The target was an F-box domain-containing protein from Sordariomycetes, possibly a single domain of it.

Target sequence: MASPRCFFLDLPCEIRLDIYALLLLLHTPLDKVSPSSPQIRLHPAILSVNRQIHAEGMPILYGNNTFLAHAKLLASFPRLRPWYPPVRERSVLPRIRRFHIRLRLDCDLAFDAAAATAAFCGVDELVVEVWQAAFQSADHGALRVFEGVRDVKTVRVYGSITGFEDYVGWLEGVMRCDGEIEDGKDAGPVGTMPS

Starting nanobody, numbered sequentially along the chain: QVQLVESGGGLVQAGGSLRLSCAASRRTFSRFAVAWFRQAPGKEREFVAKINWIDDDTTYGDSVKGRFTISRDNAEYLVYLQMDSLKPEDTAVYYCAAVYARFDSDDAEDYRYWGQGTQVTVSS

In silico complex, binder last:
């Protein structure tokens, strides 16, 4: 039996994509969200309507939103907002392409370089927000776990980085490089600086 | 850019063994999952085996489970496919493929980097 006619699908693709963006994107950056602020609600029920809408909307919800990475499980337990349930479905997790992670520089991390490399190589966006060291002399040591991450299209490391801005610039450059560069042999900035 | 080169293909009698190798041009497997796929004439590519370089996790297609073994050599940055108890049905072009470890899968469409392929022919 033929499927029931769906007039939404008669709309031009551009219009359908605009509707998905209204229903499935959150625009407030993760460093500016608050549980007390008004939130545009997600309407993910549209993804259950039929297979074409599901296929068109899934990349919007999971690919275009930035998800908060878990402090230990990284990309395996991401949240769209801190107060939302984490995404747990194994079939969905690889669709998430944009991550924000918060790091405390003056504590031991709950993950190592292998875990960071496994989680973030090849993603579309990685934002690393570093915050409040107990002492102003915290160094870049915790950030070394990202030195093996590659092929990230958009990278930003920001926050409490006073005193190692050159290292951060180098790290951002390394993470944007494709996977052809040897791991961990260069201590300085990658590529574009005059000597 | 990752470039993959397969080797070790050839002609072998049924019941025999063969080992395929896959090399990366720039020692870049450390961030990848590496898979073998095969394609017989007139058929779609079939998943054979994969290994995640980061944690050594391995997965096999049902048609080869128990007969084929995927492994790696960390010092030489090689991935091997040991093929034992070969059958005429195993005759195909075998391809090495890679994708970042987070995106590993049994689906050929998810793989970004591909080798040129090596022919394996199993005679009766």
């Amino acid at each position: 039996m033929a499927s029931p006619r769906c007039f939404f699908l008669d709309l031009p693709c551009e219009i359908r994509l605009d509707i998905y963006a209204l229903l499935l994107l959150l625009h407030t950056p993760l460093d500016k969200v608050s549980p007390s602020s008004p939130q545009i609600r997600l309407h993910p029920a549209i993804l259950s309507v039929n297979r074409q809408i599901h296929a068109e909307g899934m990349p919007i919800l999971y690919g275009n939103n930035t998800f908060l990475a878990h402090a230990k499980l990284l990309a395996s337990f991401p949240r769209l907002r801190p107060w939302y349930p984490p995404v747990r479905e194994r079939s969905v997790l690889p669709r998430i392409r944009r991550f924000h992670i918060r790091l405390r520089l003056d504590c031991d991390l709950a993950f190592d370089a292998a875990a960071a490399t496994a989680a973030f190589c090849g993603v579309d966006e990685l934002v690393v927000e570093v915050w409040q060291a107990a002492f102003q002399s915290a160094d870049h040591g915790a950030l070394r776990v990202f030195e093996g991450v590659r092929d990230v299209k958009t990278v930003r490391v920001y926050g409490s980085i006073t005193g190692f801005e050159d290292y951060v610039g180098w790290l951002e450059g390394v993470m944007r490089c494709d996977g052809e560069i040897e791991d961990g042999k260069d201590a300085g900035p990658v590529g574009t600086m005059p000597s | 850019q990752v470039q993959l080169v397969e080797s070790g293909g050839g002609l072998v009698q049924a019941g025999g063994s063969l080992r395929l190798s896959c090399a990366a041009s720039r020692r870049t497997f450390s961030r990848f999952a590496v898979a073998w796929f095969r394609q017989a004439p007139g058929k779609e590519r079939e998943f054979v085996a994969k290994i995640n370089w980061i944690d050594d996790d391995t997965t096999y297609g049902d048609s080869v489970k128990g007969r084929f073994t995927i492994s790696r050599d960390n010092a030489e940055y090689l991935v091997y496919l040991q093929m034992d108890s070969l059958k005429p049905e195993d005759t195909a072009v075998y391809y090495c493929a890679a994708v970042y470890a987070r995106f590993d899968s049994d689906d050929a469409e998810d793989y970004r980097y591909w080798g040129q392929g090596t022919q394996v022919t199993v005679s009766s």

All structures and binding outcomes here were predicted by computation, and none came from an assay.

Round 1 mutated the nanobody's Thr28 to Trp in CDR1 and Asp55 to Ser in CDR2. The variant was predicted to bind better and became the current lead. Thr28 had rested against target Glu180, whereas the tryptophan only grazed Gly179 and Glu180. Position 55 had no lasting contact before or after, so the contacts did not explain the gain.

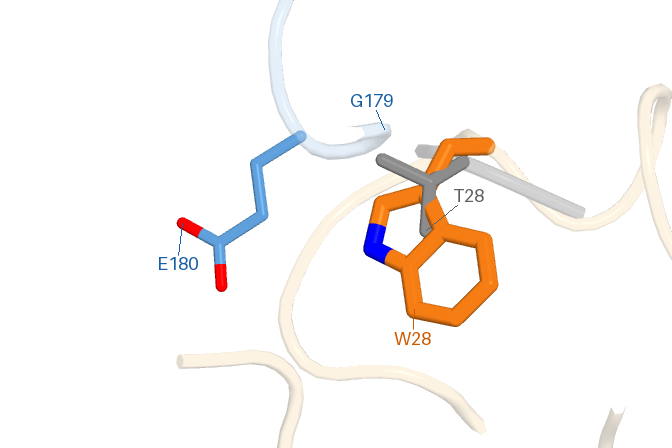
Thr28 to Trp beside target Gly179 and Glu180, with the old side chain gray, the new one orange and target residues blue. Here and below, any dashes link polar atoms that lie close in one sampled model; the text counts only contacts that most of the models share.

Round 2 changed Tyr100 to Phe and Phe103 to Tyr, both in CDR3. Predicted affinity fell sharply, and the variant could not be placed reliably on the target. Tyr100 had lain against target Cys121 and Gly122 and hydrogen bonded to Asp151 and the Gly179 backbone, while Phe103 had sat among target Pro94, Arg97, Gly122 and Val123. Removing a bonding hydroxyl from one ring was a plausible cause, though adding one to the other may also have hurt.

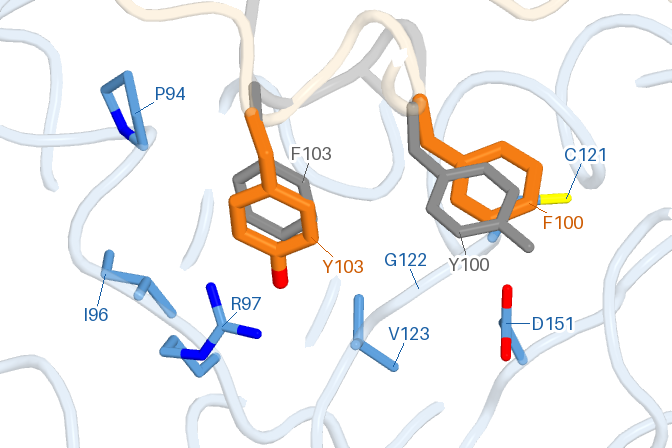
Phe103 to Tyr and Tyr100 to Phe, with target Pro94, Arg97, Cys121, Gly122 and Asp151.

Round 3 combined Ser30 to Asn in CDR1, Trp53 to Leu in CDR2, and Ala101 to Pro and Phe103 to Trp in CDR3. Together they were predicted to boost binding, and all were kept. Trp103 retained the phenylalanine's neighbors and added a hydrogen bond to the target's Pro94 backbone, something an indole NH can do and a phenyl ring cannot. The other mutated positions made no stable contact, which made Trp103 the likeliest contributor without isolating it. Elsewhere, binder Trp28 gained target Asp178 and Gly179 and binder Ile54 gained Ala114, while binder Val2 lost Glu180 and binder Arg31 lost its salt bridge to Asp183.

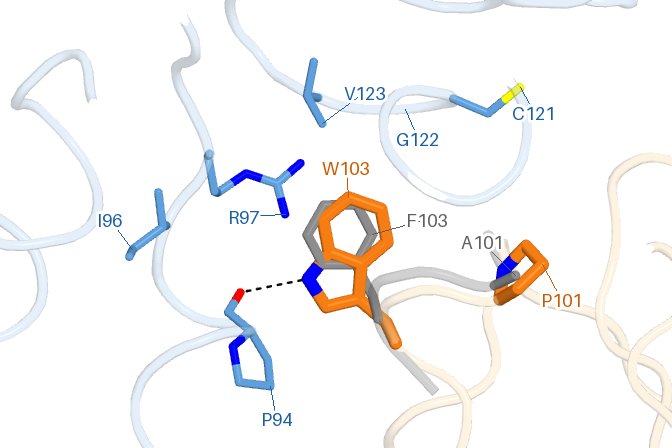
Phe103 to Trp and Ala101 to Pro, with target Pro94, Arg97, Gly122 and Val123.

Round 4 tried Ala33 to Ile alone, in CDR1. Predicted affinity rose, making this the current lead. Neither side chain engaged the target, but binder Trp28 now reached target Asp151 and binder Pro101 reached target Ala118. The bulkier residue may have helped indirectly by bracing the loops.

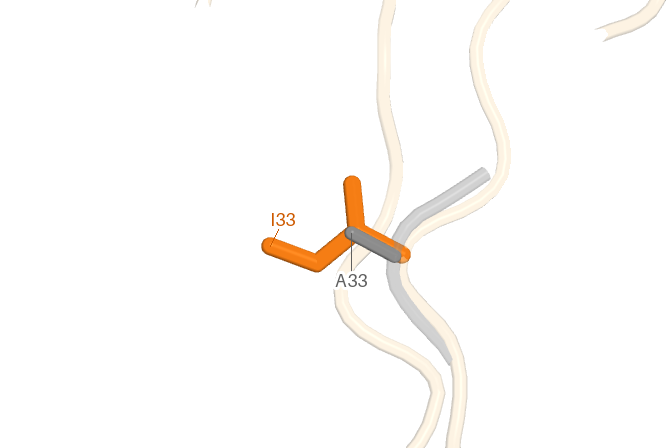
Ala33 to Ile, with no target residue near enough to draw.

Round 5 introduced Arg26 to Tyr in CDR1, plus Tyr100 to Asp, Arg102 to Met and Tyr113 to His in CDR3. This variant was predicted to bind far worse and had no dependable binding geometry. Arg102 had touched target Ala75 and Phe99 and hydrogen bonded to the backbone of Leu93 and Ile96, which a methionine side chain cannot reproduce. Asp100 would also have brought a negative charge toward target Asp151. Arg26 and Tyr113 had made little or no contact, so they were weaker suspects.

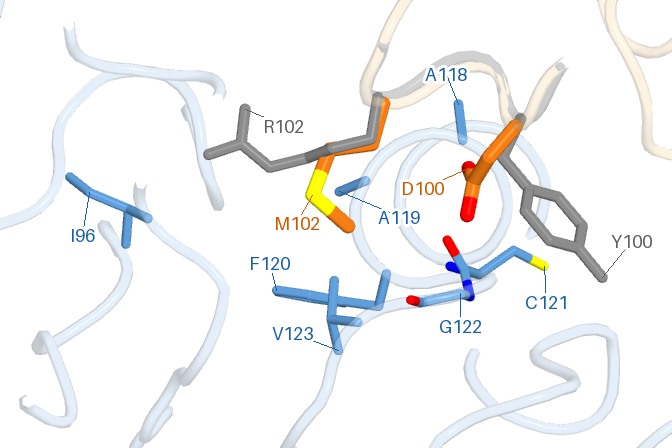
Arg102 to Met and Tyr100 to Asp, laid onto the earlier design's pose, near target Ile96, Ala118, Cys121 and Gly122.

Round 6 paired Ile54 to Thr in CDR2 with Arg112 to Asn in CDR3. The pair was predicted to diminish binding greatly. Ile54 had covered Ala114, Thr117 and Ala118 on a target helix, but threonine reached only Ala118. A smaller, more polar residue probably suited that largely nonpolar patch poorly, although Arg112's light contact with target Asp151 vanished too.

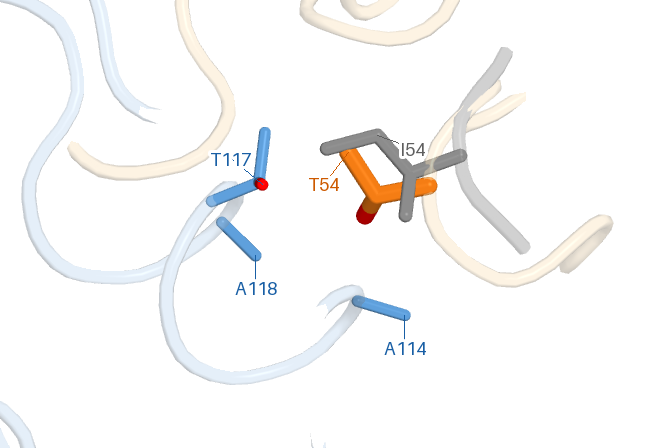
Ile54 to Thr against target Ala114, Thr117 and Ala118.

In round 7 the mutations were Arg31 to Asp in CDR1, and Tyr100 to His, Arg102 to His and Tyr113 to Asp in CDR3. Predicted affinity dropped steeply, and no convincing complex emerged. Arg31 had leaned on target Cys121 and Arg150 and hydrogen bonded to the Gly148 backbone. With Tyr100 and Arg102 replaced as well, the loss could not be assigned to one position.

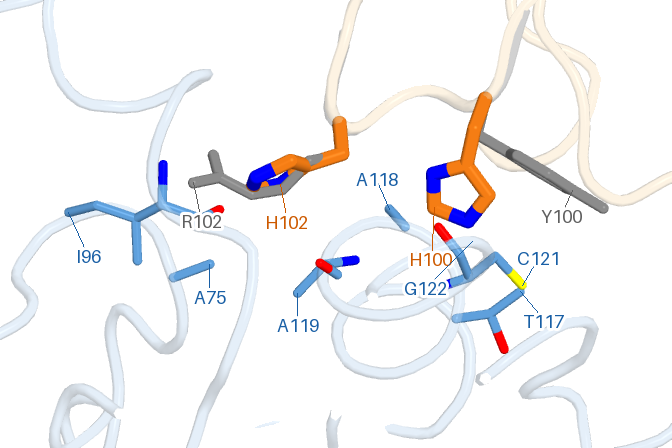
Arg102 to His and Tyr100 to His, laid onto the earlier design's pose, near target Ala75, Ile96, Cys121 and Gly122.

Round 8 took Ile54 to Leu, Tyr100 to Val, Pro101 to Gly and Arg112 to Val. The result was predicted to bind much worse, and its position on the target was uncertain. Valine lacked the reach and hydroxyl that had let Tyr100 bond to target Asp151, and glycine may have loosened CDR3 where the proline had met target Ala118. The other mutations could have added to the cost.

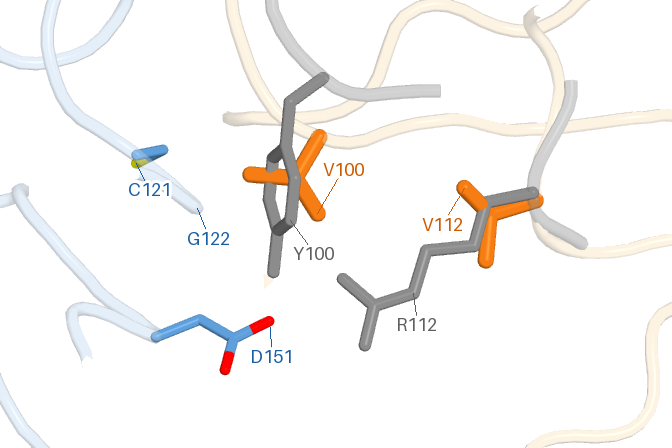
Tyr100 to Val and Arg112 to Val, laid onto the earlier design's pose, near target Cys121, Gly122 and Asp151.

Round 9 brought Arg27 to Lys and Arg31 to Glu in CDR1, with Arg102 to Ile and Trp103 to Phe in CDR3. A large fall in predicted affinity followed, with no trustworthy placement. Each original residue had hydrogen bonded to target backbone, Arg27 doing so at Glu182. Of the new side chains only lysine could donate such a bond, which may explain the fall.

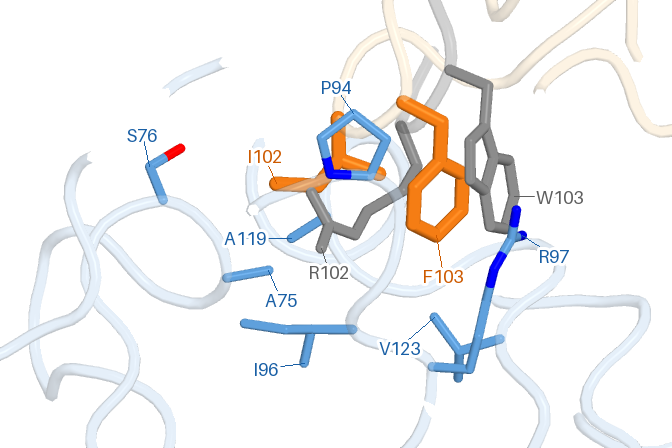
Arg102 to Ile and Trp103 to Phe, with target Ala75, Pro94, Ile96 and Arg97.

Round 10 made a single mutation, Arg102 to Gly. That alone was predicted to diminish binding severely, leaving no well-defined complex. Glycine had no side chain to reach target Ala75 and Phe99 or the Leu93 and Ile96 backbone, suggesting that this arginine anchored CDR3.

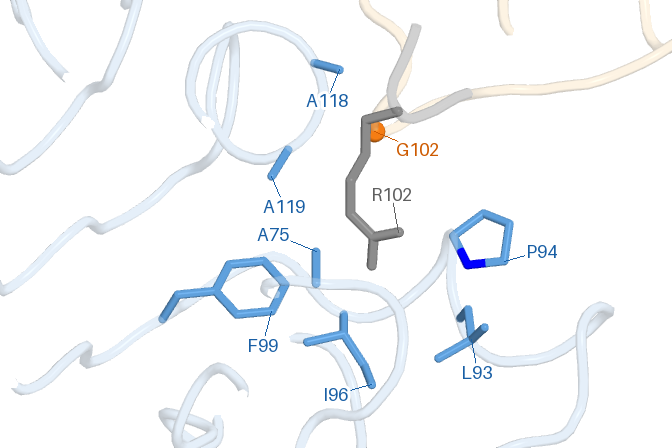
Arg102 to Gly, with target Ala75, Leu93, Ile96 and Phe99.

Round 11 changed Arg27 to Leu and Arg31 to Asn. The nanobody was predicted to bind far worse, and it shifted on the target. Leu27 lost the contacts with target Gly179 and Glu182. Asn31 kept target Cys121 and the Gly148 bond but lost Arg150, and binder Trp28 slipped off target Asp151. Any relief from removing a positive charge beside target Arg150 was apparently outweighed.

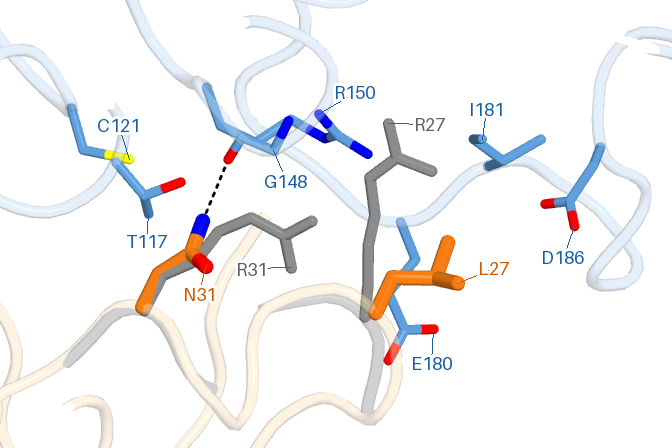
Arg31 to Asn and Arg27 to Leu, with target Cys121, Gly148, Arg150 and Glu180.

Round 12 coupled Trp28 to Tyr with Arg102 to Met, and predicted affinity fell a long way. Tyr28 stayed well engaged, trading target Asp151 for Cys177 and bonding to the Gly179 backbone. Met102 kept only target Ala75, losing Phe99 and the backbone hydrogen bonds, so it seemed the likelier cause.

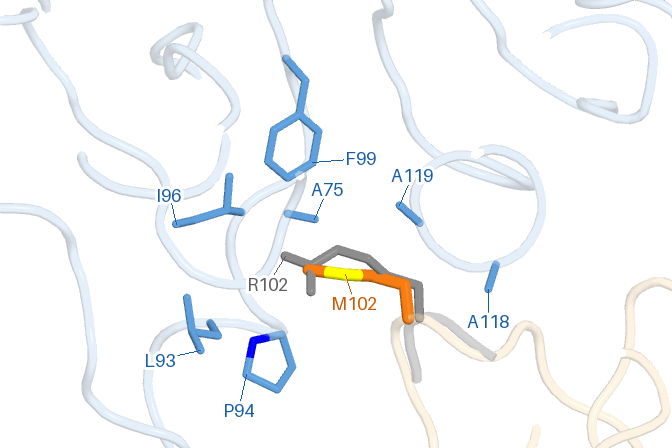
Arg102 to Met, with target Ala75, Leu93, Ile96 and Phe99.

Round 13 tested Arg102 to Tyr by itself. It was predicted to bind much worse than the current lead. Yet tyrosine preserved the arginine's partners, adding target Pro94 and a backbone-to-backbone bond with Ala118, while binder Trp28 lost target Asp151. These contacts did not account for so large a drop. Perhaps the target's backbone carbonyls preferred a charged guanidinium to a neutral donor.

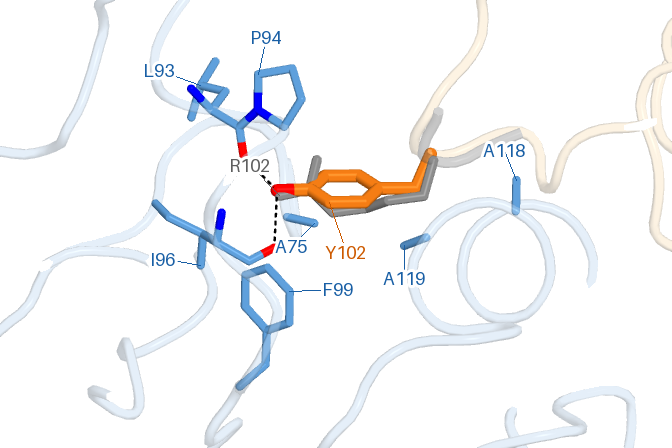
Arg102 to Tyr, with target Ala75, Leu93, Pro94, Ile96, Phe99 and Ala118.

Round 14 mutated Arg26 to Thr and Trp28 to Ile in CDR1. Predicted affinity rose, and this variant replaced the round 4 design as the current lead. Thr26 brushed target Gly179, where the arginine had made no lasting contact. Ile28 held on to target Arg150 and Asp178 but gave up Asp151 and Gly179. The contacts offered no clear reason for the gain, though compact branched residues may have suited the loop's shape.

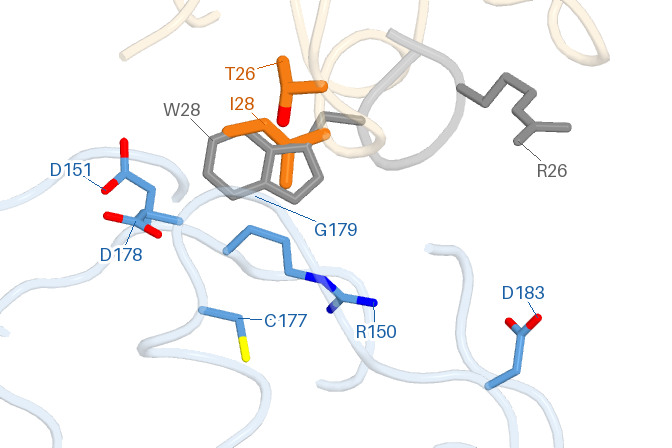
Trp28 to Ile and Arg26 to Thr, with target Arg150, Asp151, Asp178 and Gly179.

Round 15 tried Arg31 to Gly with Ile54 to Met, which was predicted to diminish binding heavily. Met54 covered the same helical patch as isoleucine, but Gly31 lost all of the arginine's contacts and binder Pro101 left target Ala118. New hydrogen bonds from binder Gln1, Ser25 and Thr26 to the target's Asp178 to Ile181 stretch did not compensate. Position 31 was the more probable cause.

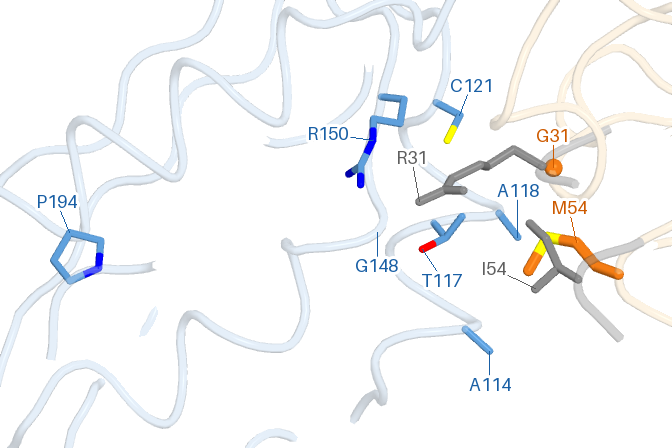
Ile54 to Met and Arg31 to Gly, with target Ala114, Ala118, Cys121, Gly148 and Arg150.

Round 16 changed Thr26 to Ser and Arg31 to Gln. Predicted affinity fell far below that of the current lead. Gln31 touched target Thr117 and Cys121 but lost Arg150 and the Gly148 bond, and binder Ile28 lost target Asp178. These losses apparently outweighed a new hydrogen bond from Ser26 to the target's Gly179 backbone and a salt bridge from binder Arg27 to target Asp186.

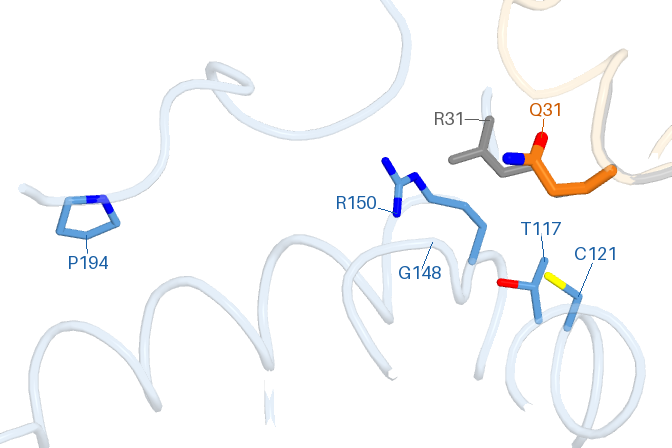
Arg31 to Gln, with target Thr117, Cys121, Gly148 and Arg150.

The round 14 design was the best overall and was predicted to bind far better than the start, with a confidently modelled interface. Its net mutations were Arg26 to Thr, Thr28 to Ile, Ser30 to Asn, Ala33 to Ile, Trp53 to Leu, Asp55 to Ser, Ala101 to Pro and Phe103 to Trp.

Final sequence: QVQLVESGGGLVQAGGSLRLSCAASTRIFNRFIVAWFRQAPGKEREFVAKINLISDDTTYGDSVKGRFTISRDNAEYLVYLQMDSLKPEDTAVYYCAAVYPRWDSDDAEDYRYWGQGTQVTVSS

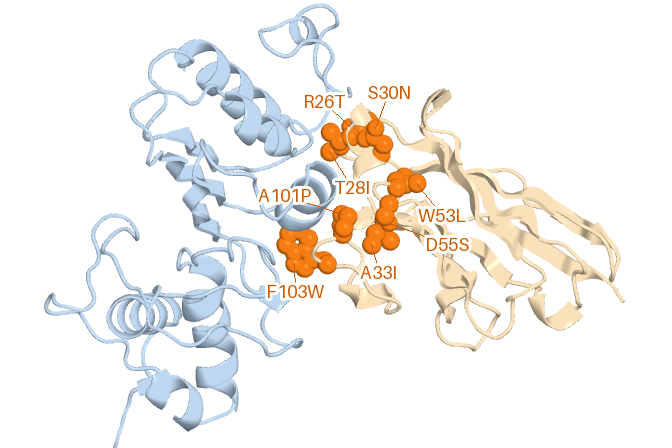
The whole final complex, with the target pale blue, the binder pale orange and side chains that differ from the start as orange spheres.

The predictions favored a binder that combined close packing with hydrogen bonds to the target's backbone. The clearest requirement was Arg102, facing target Leu93 and Ile96, where neither glycine nor tyrosine could substitute. Around it they favored Trp103 at target Pro94, Tyr100 with its hydroxyl at target Asp151, the long Arg31 reaching target Gly148, and hydrophobic Ile54 on the target helix, although those positions were only changed in combination. Ile33 helped without touching the target, and Ile28 and Pro101 supplied further packing. Binder Arg27 and Arg112 finished in salt bridges with target Asp183 and Asp151, respectively.

Positions 26 and 28 and several noncontacting loop residues left room for change. The predictions argued against replacing Arg102 or Tyr100, making position 54 smaller and polar, or removing Arg31 merely because it sat near another positive charge. Extra contacts at the edge of the interface did not rescue variants that had lost Arg31 or Arg102.